# Fitting a minibinder to a Spo0E family phosphatase

A tyrosine sits among the leucines of a long helix in this bacterial protein, a member of the Spo0E family of aspartyl-phosphate phosphatases. That helix supplies most of the site covered by a 93-residue helical minibinder.

Target sequence: MIKRQRLDLMVLRLKEQVREAYLSGSFTQMERISTTILEIHNQNRLFMKRNRGCELNLVKKESRQLLNLYSQILILKSRLHKQLFKIS

Starting binder: DDEEEFEKEKKEIKKLFKKPKIDDLDDIEEVLKKFDSVLNRLDKLVEKYLKNNDPEALKIIIKLNKILMYMLEKVNFEFFGDDGKEFFKIIKN

This is the structural model for those sequences.
């Protein structure tokens, strides 16, 4: 339990950045965070190709969490569009 | 036609979603990048509406966004289960 929260520290920081970007209505900030997420995932993919140790499971879990957050950014972008047009 | 292009993308995403056991991270990324591409087209429709104040463009934007949001939430649940829901509890409207 406690060890898994240490592994999630980077993802937690990204989630807080997404929250701030969404509350400010910044599509540009959400796109930057998405780019960062995909870059980290790509580095994880390259690491997984080179390694076969027990660390492989931790890196796969991190990348799954990163892709989950990416999907949530896409949902939040769609929600921002809905909010903009409910006002008009 | 933007609505026709959206229906083509919707069909392609449904084909990917119907593949059994989508738990490969590369396959998940491919589907999510398709949704991101559709969102970028929606952004361009929004720019067109804001420039021209076109009420017919607004109707299309609202319809497409509603469908897109529904499909994204379904896909998020299918890929990630309840883990996807925990983040949205933290975010207030």
């Amino acid at each position: 339990m406690i060890k898994r929260q240490r592994l999630d520290l980077m993802v937690l920081r990204l989630k807080e950045q997404v929250r701030e970007a969404y509350l400010s209505g910044s599509f540009t900030q959400m796109e930057r965070i998405s780019t960062t997420i995909l870059e980290i995932h790509n580095q994880n993919r390259l690491f997984m190709k080179r390694n076969r140790g027990c660390e492989l499971n931790l890196v796969k879990k991190e990348s799954r969490q990163l892709l989950n957050l990416y999907s949530q950014i896409l949902i939040l972008k769609s929600r921002l569009h809905k909010q903009l047009f409910k006002i008009s | 036609d933007d609505e026709e292009e959206f229906e083509k993308e919707k069909k392609e995403i449904k084909k990917l979603f119907k593949k059994p056991k989508i738990d490969d991270l590369d396959d998940i990324e491919e589907v999510l990048k398709k949704f991101d591409s559709v969102l970028n087209r929606l952004d361009k429709l929004v720019e067109k509406y804001l420039k021209n104040n076109d009420p017919e463009a607004l109707k299309i934007i609202i319809k497409l966004n509603k469908i897109l949001m529904y499909m994204l939430e379904k896909v998020n649940f299918e890929f990630f289960g309840d883990d996807g829901k925990e983040f949205f509890k933290i975010i207030k409207n």

Nothing here is measured: structures and effects on binding are all computed. Each variant is built on, and compared with, the best design so far, called the incumbent. Changed residues are always the binder's, and the partners they contact are the target's.

## 1. Asp36 to Leu, Asn93 to Thr

These changes seem to hurt predicted binding. Asp36, on the binder's second helix, hydrogen-bonds to Tyr70, rests against Leu74 and forms a salt bridge with Lys77. Leucine has a similar shape but can make neither polar link, and only grazes Tyr70 and Leu74. That is the likelier cause, since the terminal position 93 goes from no lasting contact to merely brushing Arg19.

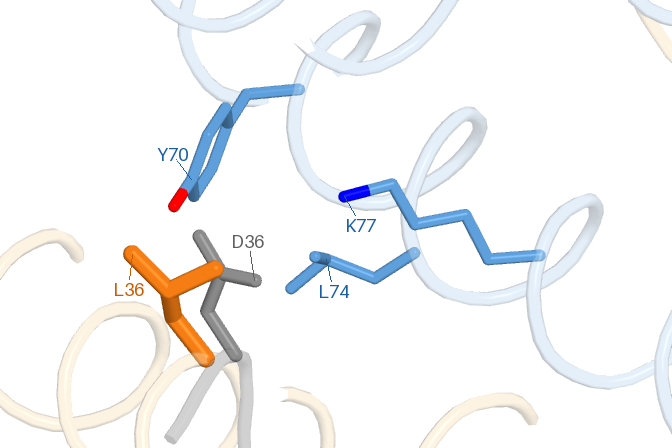
Asp36 to Leu beside Tyr70, Leu74 and Lys77, with the old side chain gray, the new one orange and the target's residues blue. Throughout, dashed lines are the polar contacts of just the one model drawn; a bond that most other predictions lack is treated as absent in the text.

## 2. Glu29 to Asp, Phe80 to Tyr

Carrying these changes, the modelled complex appears less stable than the incumbent's. Glu29, on the second helix, hydrogen-bonds to His41 and lies against Leu67; aspartate, a carbon shorter, gives up both. On the third helix, Tyr80 keeps the ring's packing against Arg64, Leu67 and Asn68 and adds a hydrogen bond to the Asn68 backbone. Lost reach at 29 is therefore the stronger suspect.

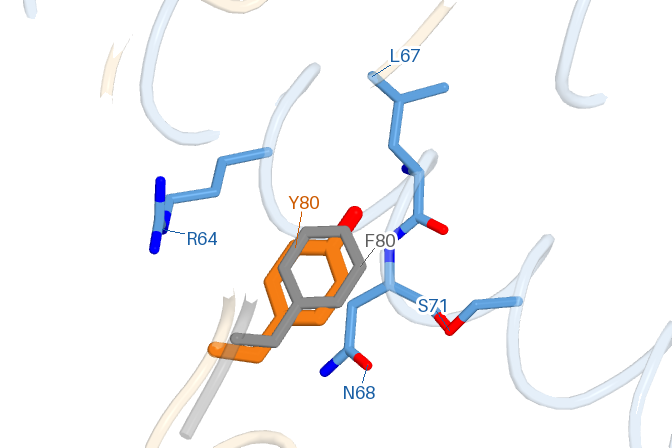
Phe80 to Tyr, with the target's Arg64, Leu67, Asn68 and Ser71.

## 3. Val46 to Met, Asn76 to Met

The variant with Met46 and Met76 is predicted to bind more favorably, and becomes the incumbent. Val46, late in the second helix, touches Phe85, whereas the longer methionine lies against His81 and Ile87. On the third helix, position 76 trades hydrogen bonds to Asn68 and Ser71 for packing across Ser71, Gln72 and Ile75. Flexible nonpolar chains plausibly fit these surfaces better, though neither change can be credited alone.

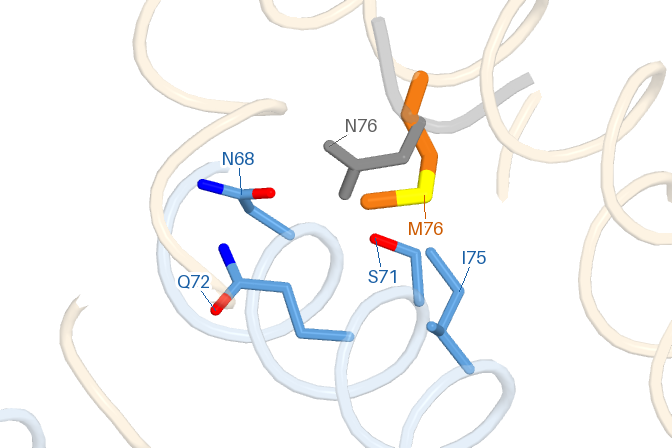
Asn76 to Met, with the target's Asn68, Ser71, Gln72 and Ile75.

## 4. Leu32 to Ala, Met69 to Phe

Probably these changes leave the binder holding the target less tightly, going by the prediction. Leu32, on the second helix, spans Leu67, Tyr70 and Ser71, while alanine reaches only Tyr70. Phe69, on the third helix, keeps methionine's contacts with Ile75 and Ser78, although the binder's nearby Asn65 loses its hydrogen bond to Ser78. Underfilling the patch around Tyr70 is the simplest explanation.

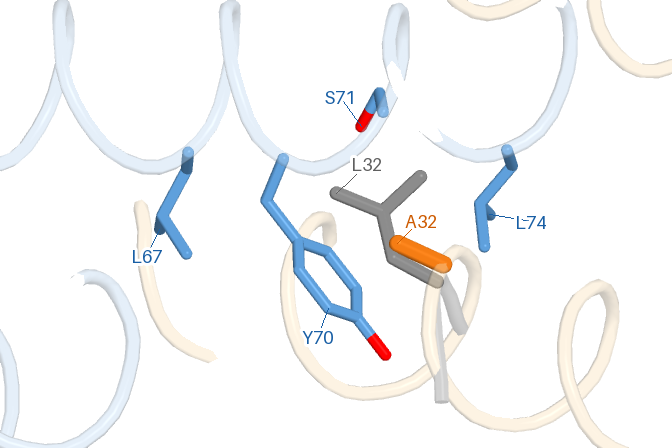
Leu32 to Ala, with the target's Leu67, Tyr70, Ser71 and Leu74.

## 5. Asn65 to Asp, Ile90 to Ala

It would seem that this pair leaves predicted affinity about where it was, so the incumbent stays. On the third helix, Asp65 replaces hydrogen bonds to Ser78 and Lys82 with a salt bridge to Lys82. On the fourth, Ala90 abandons isoleucine's contacts with Arg19 and Leu76. Either both changes matter little, or a gain offsets a loss.

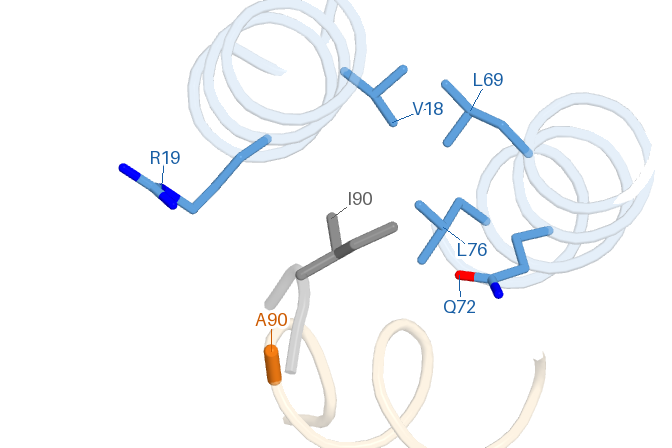
Ile90 to Ala, with the target's Val18, Arg19, Leu69, Gln72 and Leu76.

## 6. Leu32 to Ser, Asp83 to Gln

These changes seem to hurt predicted binding badly. Ser32 touches Tyr70 and hydrogen-bonds to Ser71 but loses Leu67, and a small hydroxyl is a poor substitute for buried hydrocarbon. Position 83, early in the fourth helix, keeps its backbone hydrogen bond to Asn68 and loses the one to Gln72. Shrinking residue 32 again accompanies a setback, though Gln83 may add to it.

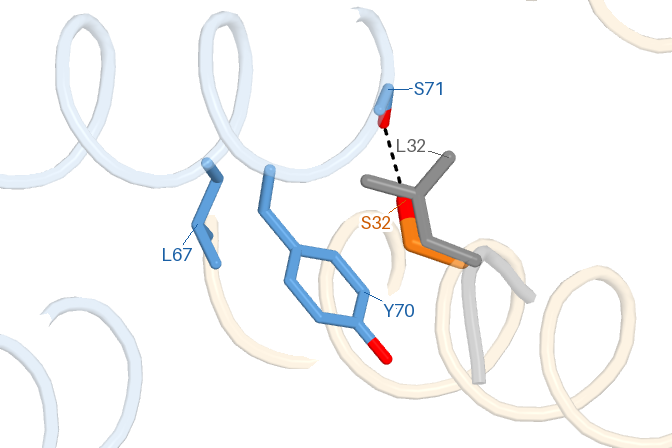
Leu32 to Ser, with the target's Leu67, Tyr70 and Ser71.

## 7. Asn40 to Phe, Met69 to Thr, Phe80 to Met

With these changes, the computed complex appears less stable. Asn40, on the second helix, only skims Glu31 and Lys77, and phenylalanine finds no regular partner. The short Thr69 largely withdraws from Ile75 and Ser78, while Met80 keeps Arg64 and Asn68 but lets go of Leu67. Thinner packing from the third helix could account for the result.

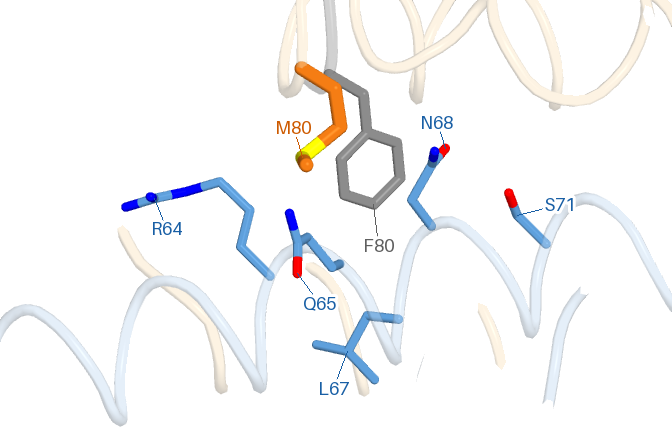
Phe80 to Met, with the target's Arg64, Gln65, Leu67, Asn68 and Ser71.

## 8. Asp36 to Lys, Phe87 to Leu

In the modelled complex, this variant binds about as favorably as the incumbent and is not kept. Lys36 loses Tyr70 and brings its positive charge near Lys77, but it retains Leu74 and finds a salt bridge with Glu31. That new partner may be why charge reversal is tolerated when leucine apparently is not. On the fourth helix, Leu87 packs against Gln72 and Leu76, where phenylalanine meets Gln72 and Ile75.

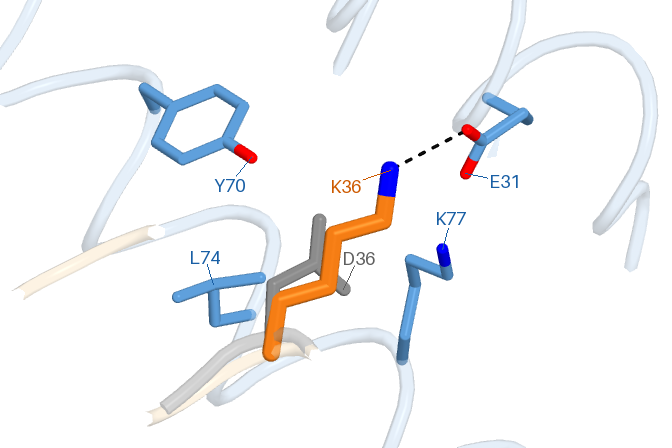
Asp36 to Lys, with the target's Glu31, Tyr70, Leu74 and Lys77.

## 9. Asp83 to Gly, Glu86 to Arg

These changes probably leave predicted binding just as tight, and the incumbent stands. Gly83 loses the backbone hydrogen bonds to Asn68 and Gln72. Arg86, further along the fourth helix, gives up glutamate's salt bridge with Lys15 and gains nothing. Those links evidently contribute little in this design, perhaps because water competes well for them.

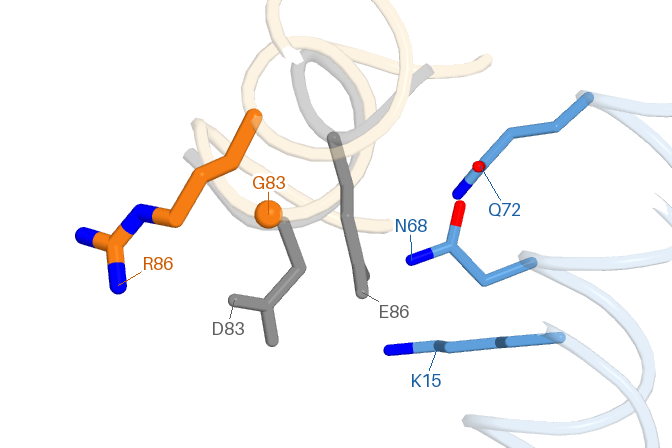
Asp83 to Gly and Glu86 to Arg, with the target's Lys15, Asn68 and Gln72.

## 10. Pro55 to Ile, Phe87 to Leu, Ile91 to Leu

Computed affinity would seem to stay about level, and these changes are not carried forward. Position 55, on the third helix, is clear of the target with either residue. Leu87 settles against Ile75 and Leu76, and Leu91 preserves isoleucine's packing on Tyr22 and Leu76. The fourth helix appears to accept one sizeable hydrophobic side chain for another.

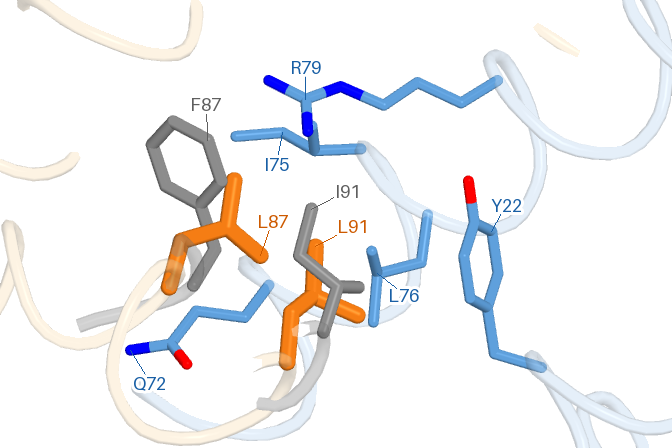
Phe87 to Leu and Ile91 to Leu, with the target's Tyr22, Gln72, Ile75, Leu76 and Arg79.

## 11. Leu25 to Tyr, Glu47 to Arg

This pair seems to hurt in the prediction. The changes lie toward opposite ends of the second helix. Tyr25 keeps Arg64 and Leu67 but leaves His41 for Lys60, hydrogen-bonding to its backbone. Glu47 hydrogen-bonds to His81 and packs against it and Phe85; arginine keeps none of this. That is the more obvious loss, though the larger ring at 25 may also cost something.

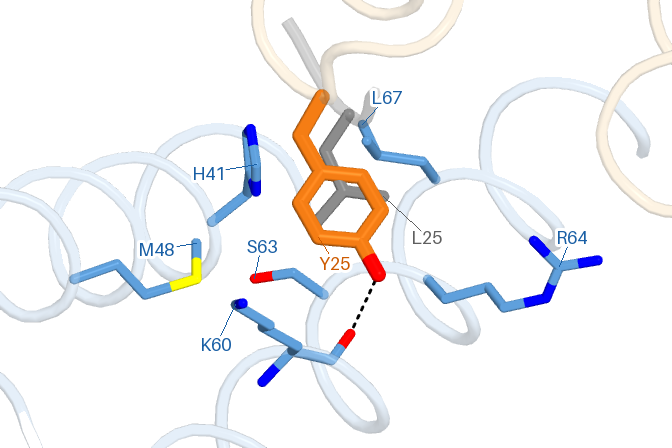
Leu25 to Tyr, with the target's His41, Met48, Lys60, Ser63, Arg64 and Leu67.

## 12. Met69 to Glu, Gly84 to Ala, Glu86 to Asp

Carrying these changes, the predicted complex appears more stable, and this variant becomes the incumbent. Glu69 still packs on Ile75, but now hydrogen-bonds to Ser78 and forms salt bridges with Arg79 and Lys82. Glutamate suits such a spot, offering a hydrocarbon stem to the isoleucine and a charged tip to its basic neighbors.

Asp86 keeps the Lys15 salt bridge and adds hydrogen bonds to Asn68 and Gln72. Ala84 only brushes those amides, but might steady the fourth helix. The credit cannot be divided among these changes.

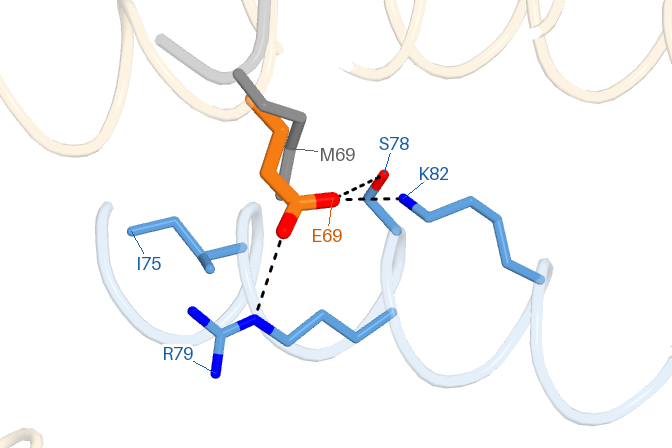
Met69 to Glu, with the target's Ile75, Ser78, Arg79 and Lys82.

## 13. Leu72 to Tyr, Asp83 to Phe, Asp86 to Tyr

This variant is computed to bind far less favorably, and the binder shifts on the target. Tyr72, on the third helix, keeps Ile75 but loses Leu74. Phe83 exchanges a salt bridge with Arg64 and a backbone hydrogen bond to Asn68 for packing on Lys15, Asn68 and Gln72. Tyr86 loses all of aspartate's links. Added bulk and lost charge together may unseat the binder.

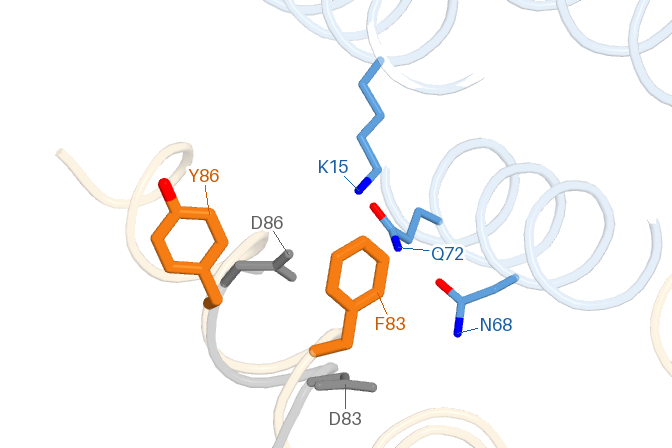
Asp83 to Phe and Asp86 to Tyr near the target's Lys15, Asn68 and Gln72, with the old binder overlaid on the new pose.

## 14. Asp43 to Glu, Glu73 to Asp, Lys92 to Glu

The predicted binding is probably less tight with these changes. Glu43, on the second helix, keeps His81 and reaches Phe27, but approaches the similarly charged Glu31. Asp73, on the third, loses the Arg79 salt bridge and most of its contact with Ile75. Glu92, in the tail, pairs with Arg79 instead and drops a backbone hydrogen bond to Arg19. Repulsion at 43 and short reach at 73 are both plausible costs.

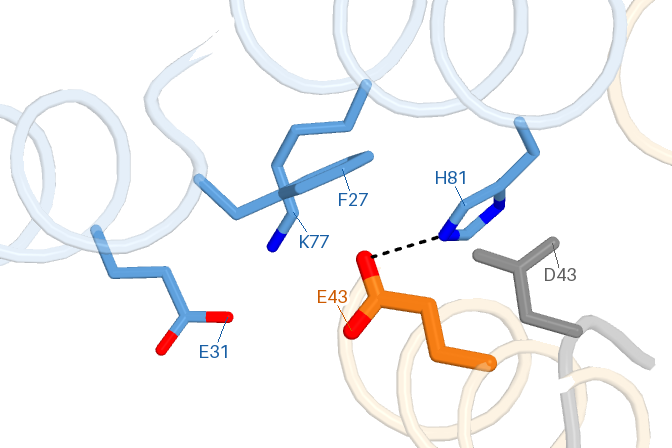
Asp43 to Glu, with the target's Phe27, Glu31, Lys77 and His81.

## 15. Asp36 to Val, Ile91 to Asp

It would seem that these changes leave modelled affinity much lower. Val36 keeps only Leu74, losing Tyr70 and Lys77 without the replacement partner that lysine finds. Ile91 touches the target only lightly in this incumbent, and Asp91 gains a hydrogen bond to Tyr22 and a salt bridge with Arg79. Desolvating a carboxylate near Leu76 could cancel those gains, but the contacts do not fully explain so large a drop.

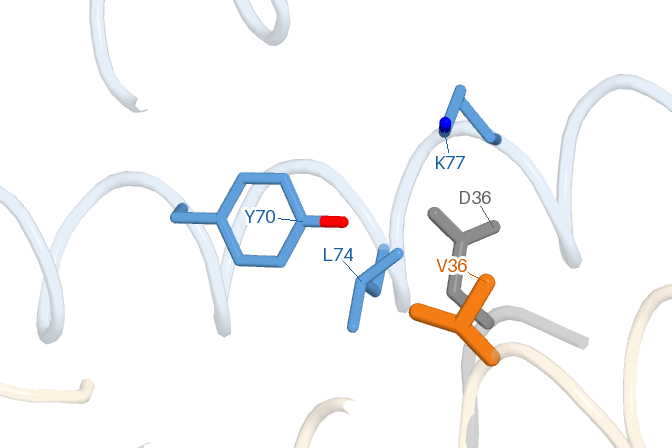
Asp36 to Val, with the target's Tyr70, Leu74 and Lys77.

## 16. Ile28 to Ala, Asp86 to Arg

These changes seem to hurt the computed binding. Position 28, on the second helix, only grazes Leu67 either way. Arg86 loses Lys15, Asn68 and Gln72, and the binder's Asp83 also releases Arg64 and Asn68. Arginine is tolerated here in variant 9, so the difference may be the richer network it now disrupts. Ala28 could also weaken the binder's own packing.

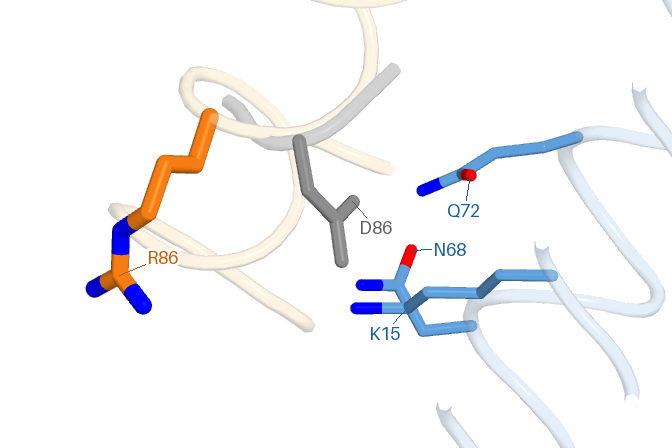
Asp86 to Arg, with the target's Lys15, Asn68 and Gln72.

## 17. Leu25 to Gln, Glu29 to Tyr, Leu32 to Trp

With these changes, the modelled complex appears far less stable. Gln25 keeps leucine's partners and hydrogen-bonds to the Arg64 backbone. Tyr29 gives up the His41 hydrogen bond and an Arg45 salt bridge, while gaining Leu38 and a hydrogen bond to Asn42. Trp32 adds Leu74 to leucine's contacts. Further along the helix, the binder's Met46 loses Ile87 and its Glu47 loses a hydrogen bond to His81, suggesting that the large rings disturb the fit despite touching more.

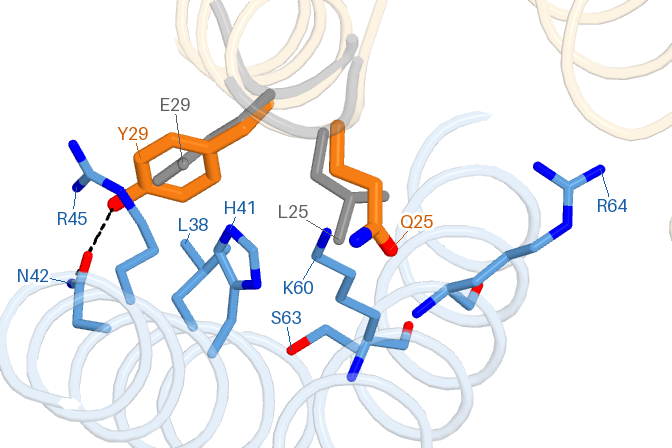
Leu25 to Gln and Glu29 to Tyr, with the target's Leu38, His41, Asn42, Arg45, Lys60, Ser63 and Arg64.

## What the target wants from a binder

The best design is variant 12, which carries Met46, Glu69, Met76, Ala84 and Asp86. It is predicted to bind better than the starting design, with a confidently modelled interface.

Final binder: DDEEEFEKEKKEIKKLFKKPKIDDLDDIEEVLKKFDSVLNRLDKLMEKYLKNNDPEALKIIIKLNKILEYMLEKVMFEFFGDDAKDFFKIIKN

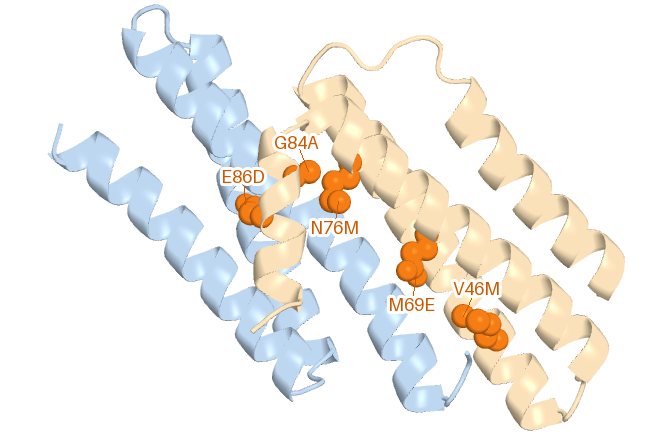
The final complex, with the target pale blue, the binder pale orange and side chains that differ from the start as orange spheres.

Because the changes come in groups, preferences at single positions are inferences. The predictions favor a well-fitted hydrophobic strip along the target's Leu67, Tyr70, Leu74 and Ile75, supplied by the binder's Leu25, Leu32, Leu72, Met76 and Phe80. Methionine at 46 extends the packing to the target's His81 and Ile87. Binder positions 87 and 91 accept leucine.

Around that strip, they favor acids of the right length. The binder's Glu29 serves His41 and Arg45, Glu47 serves His81, Glu69 serves Arg79 and Lys82, Glu73 serves Arg79, and Asp86 serves Lys15, Asn68 and Gln72. Position 36 does best with a charged side chain that has a partner, whether Asp with Lys77 or Lys with Glu31.

The predictions argue against shrinking or enlarging the binder's Leu32, putting leucine or valine at 36, shortening Glu29 or Glu73, and loading the polar patch at 83 and 86 with aromatic rings.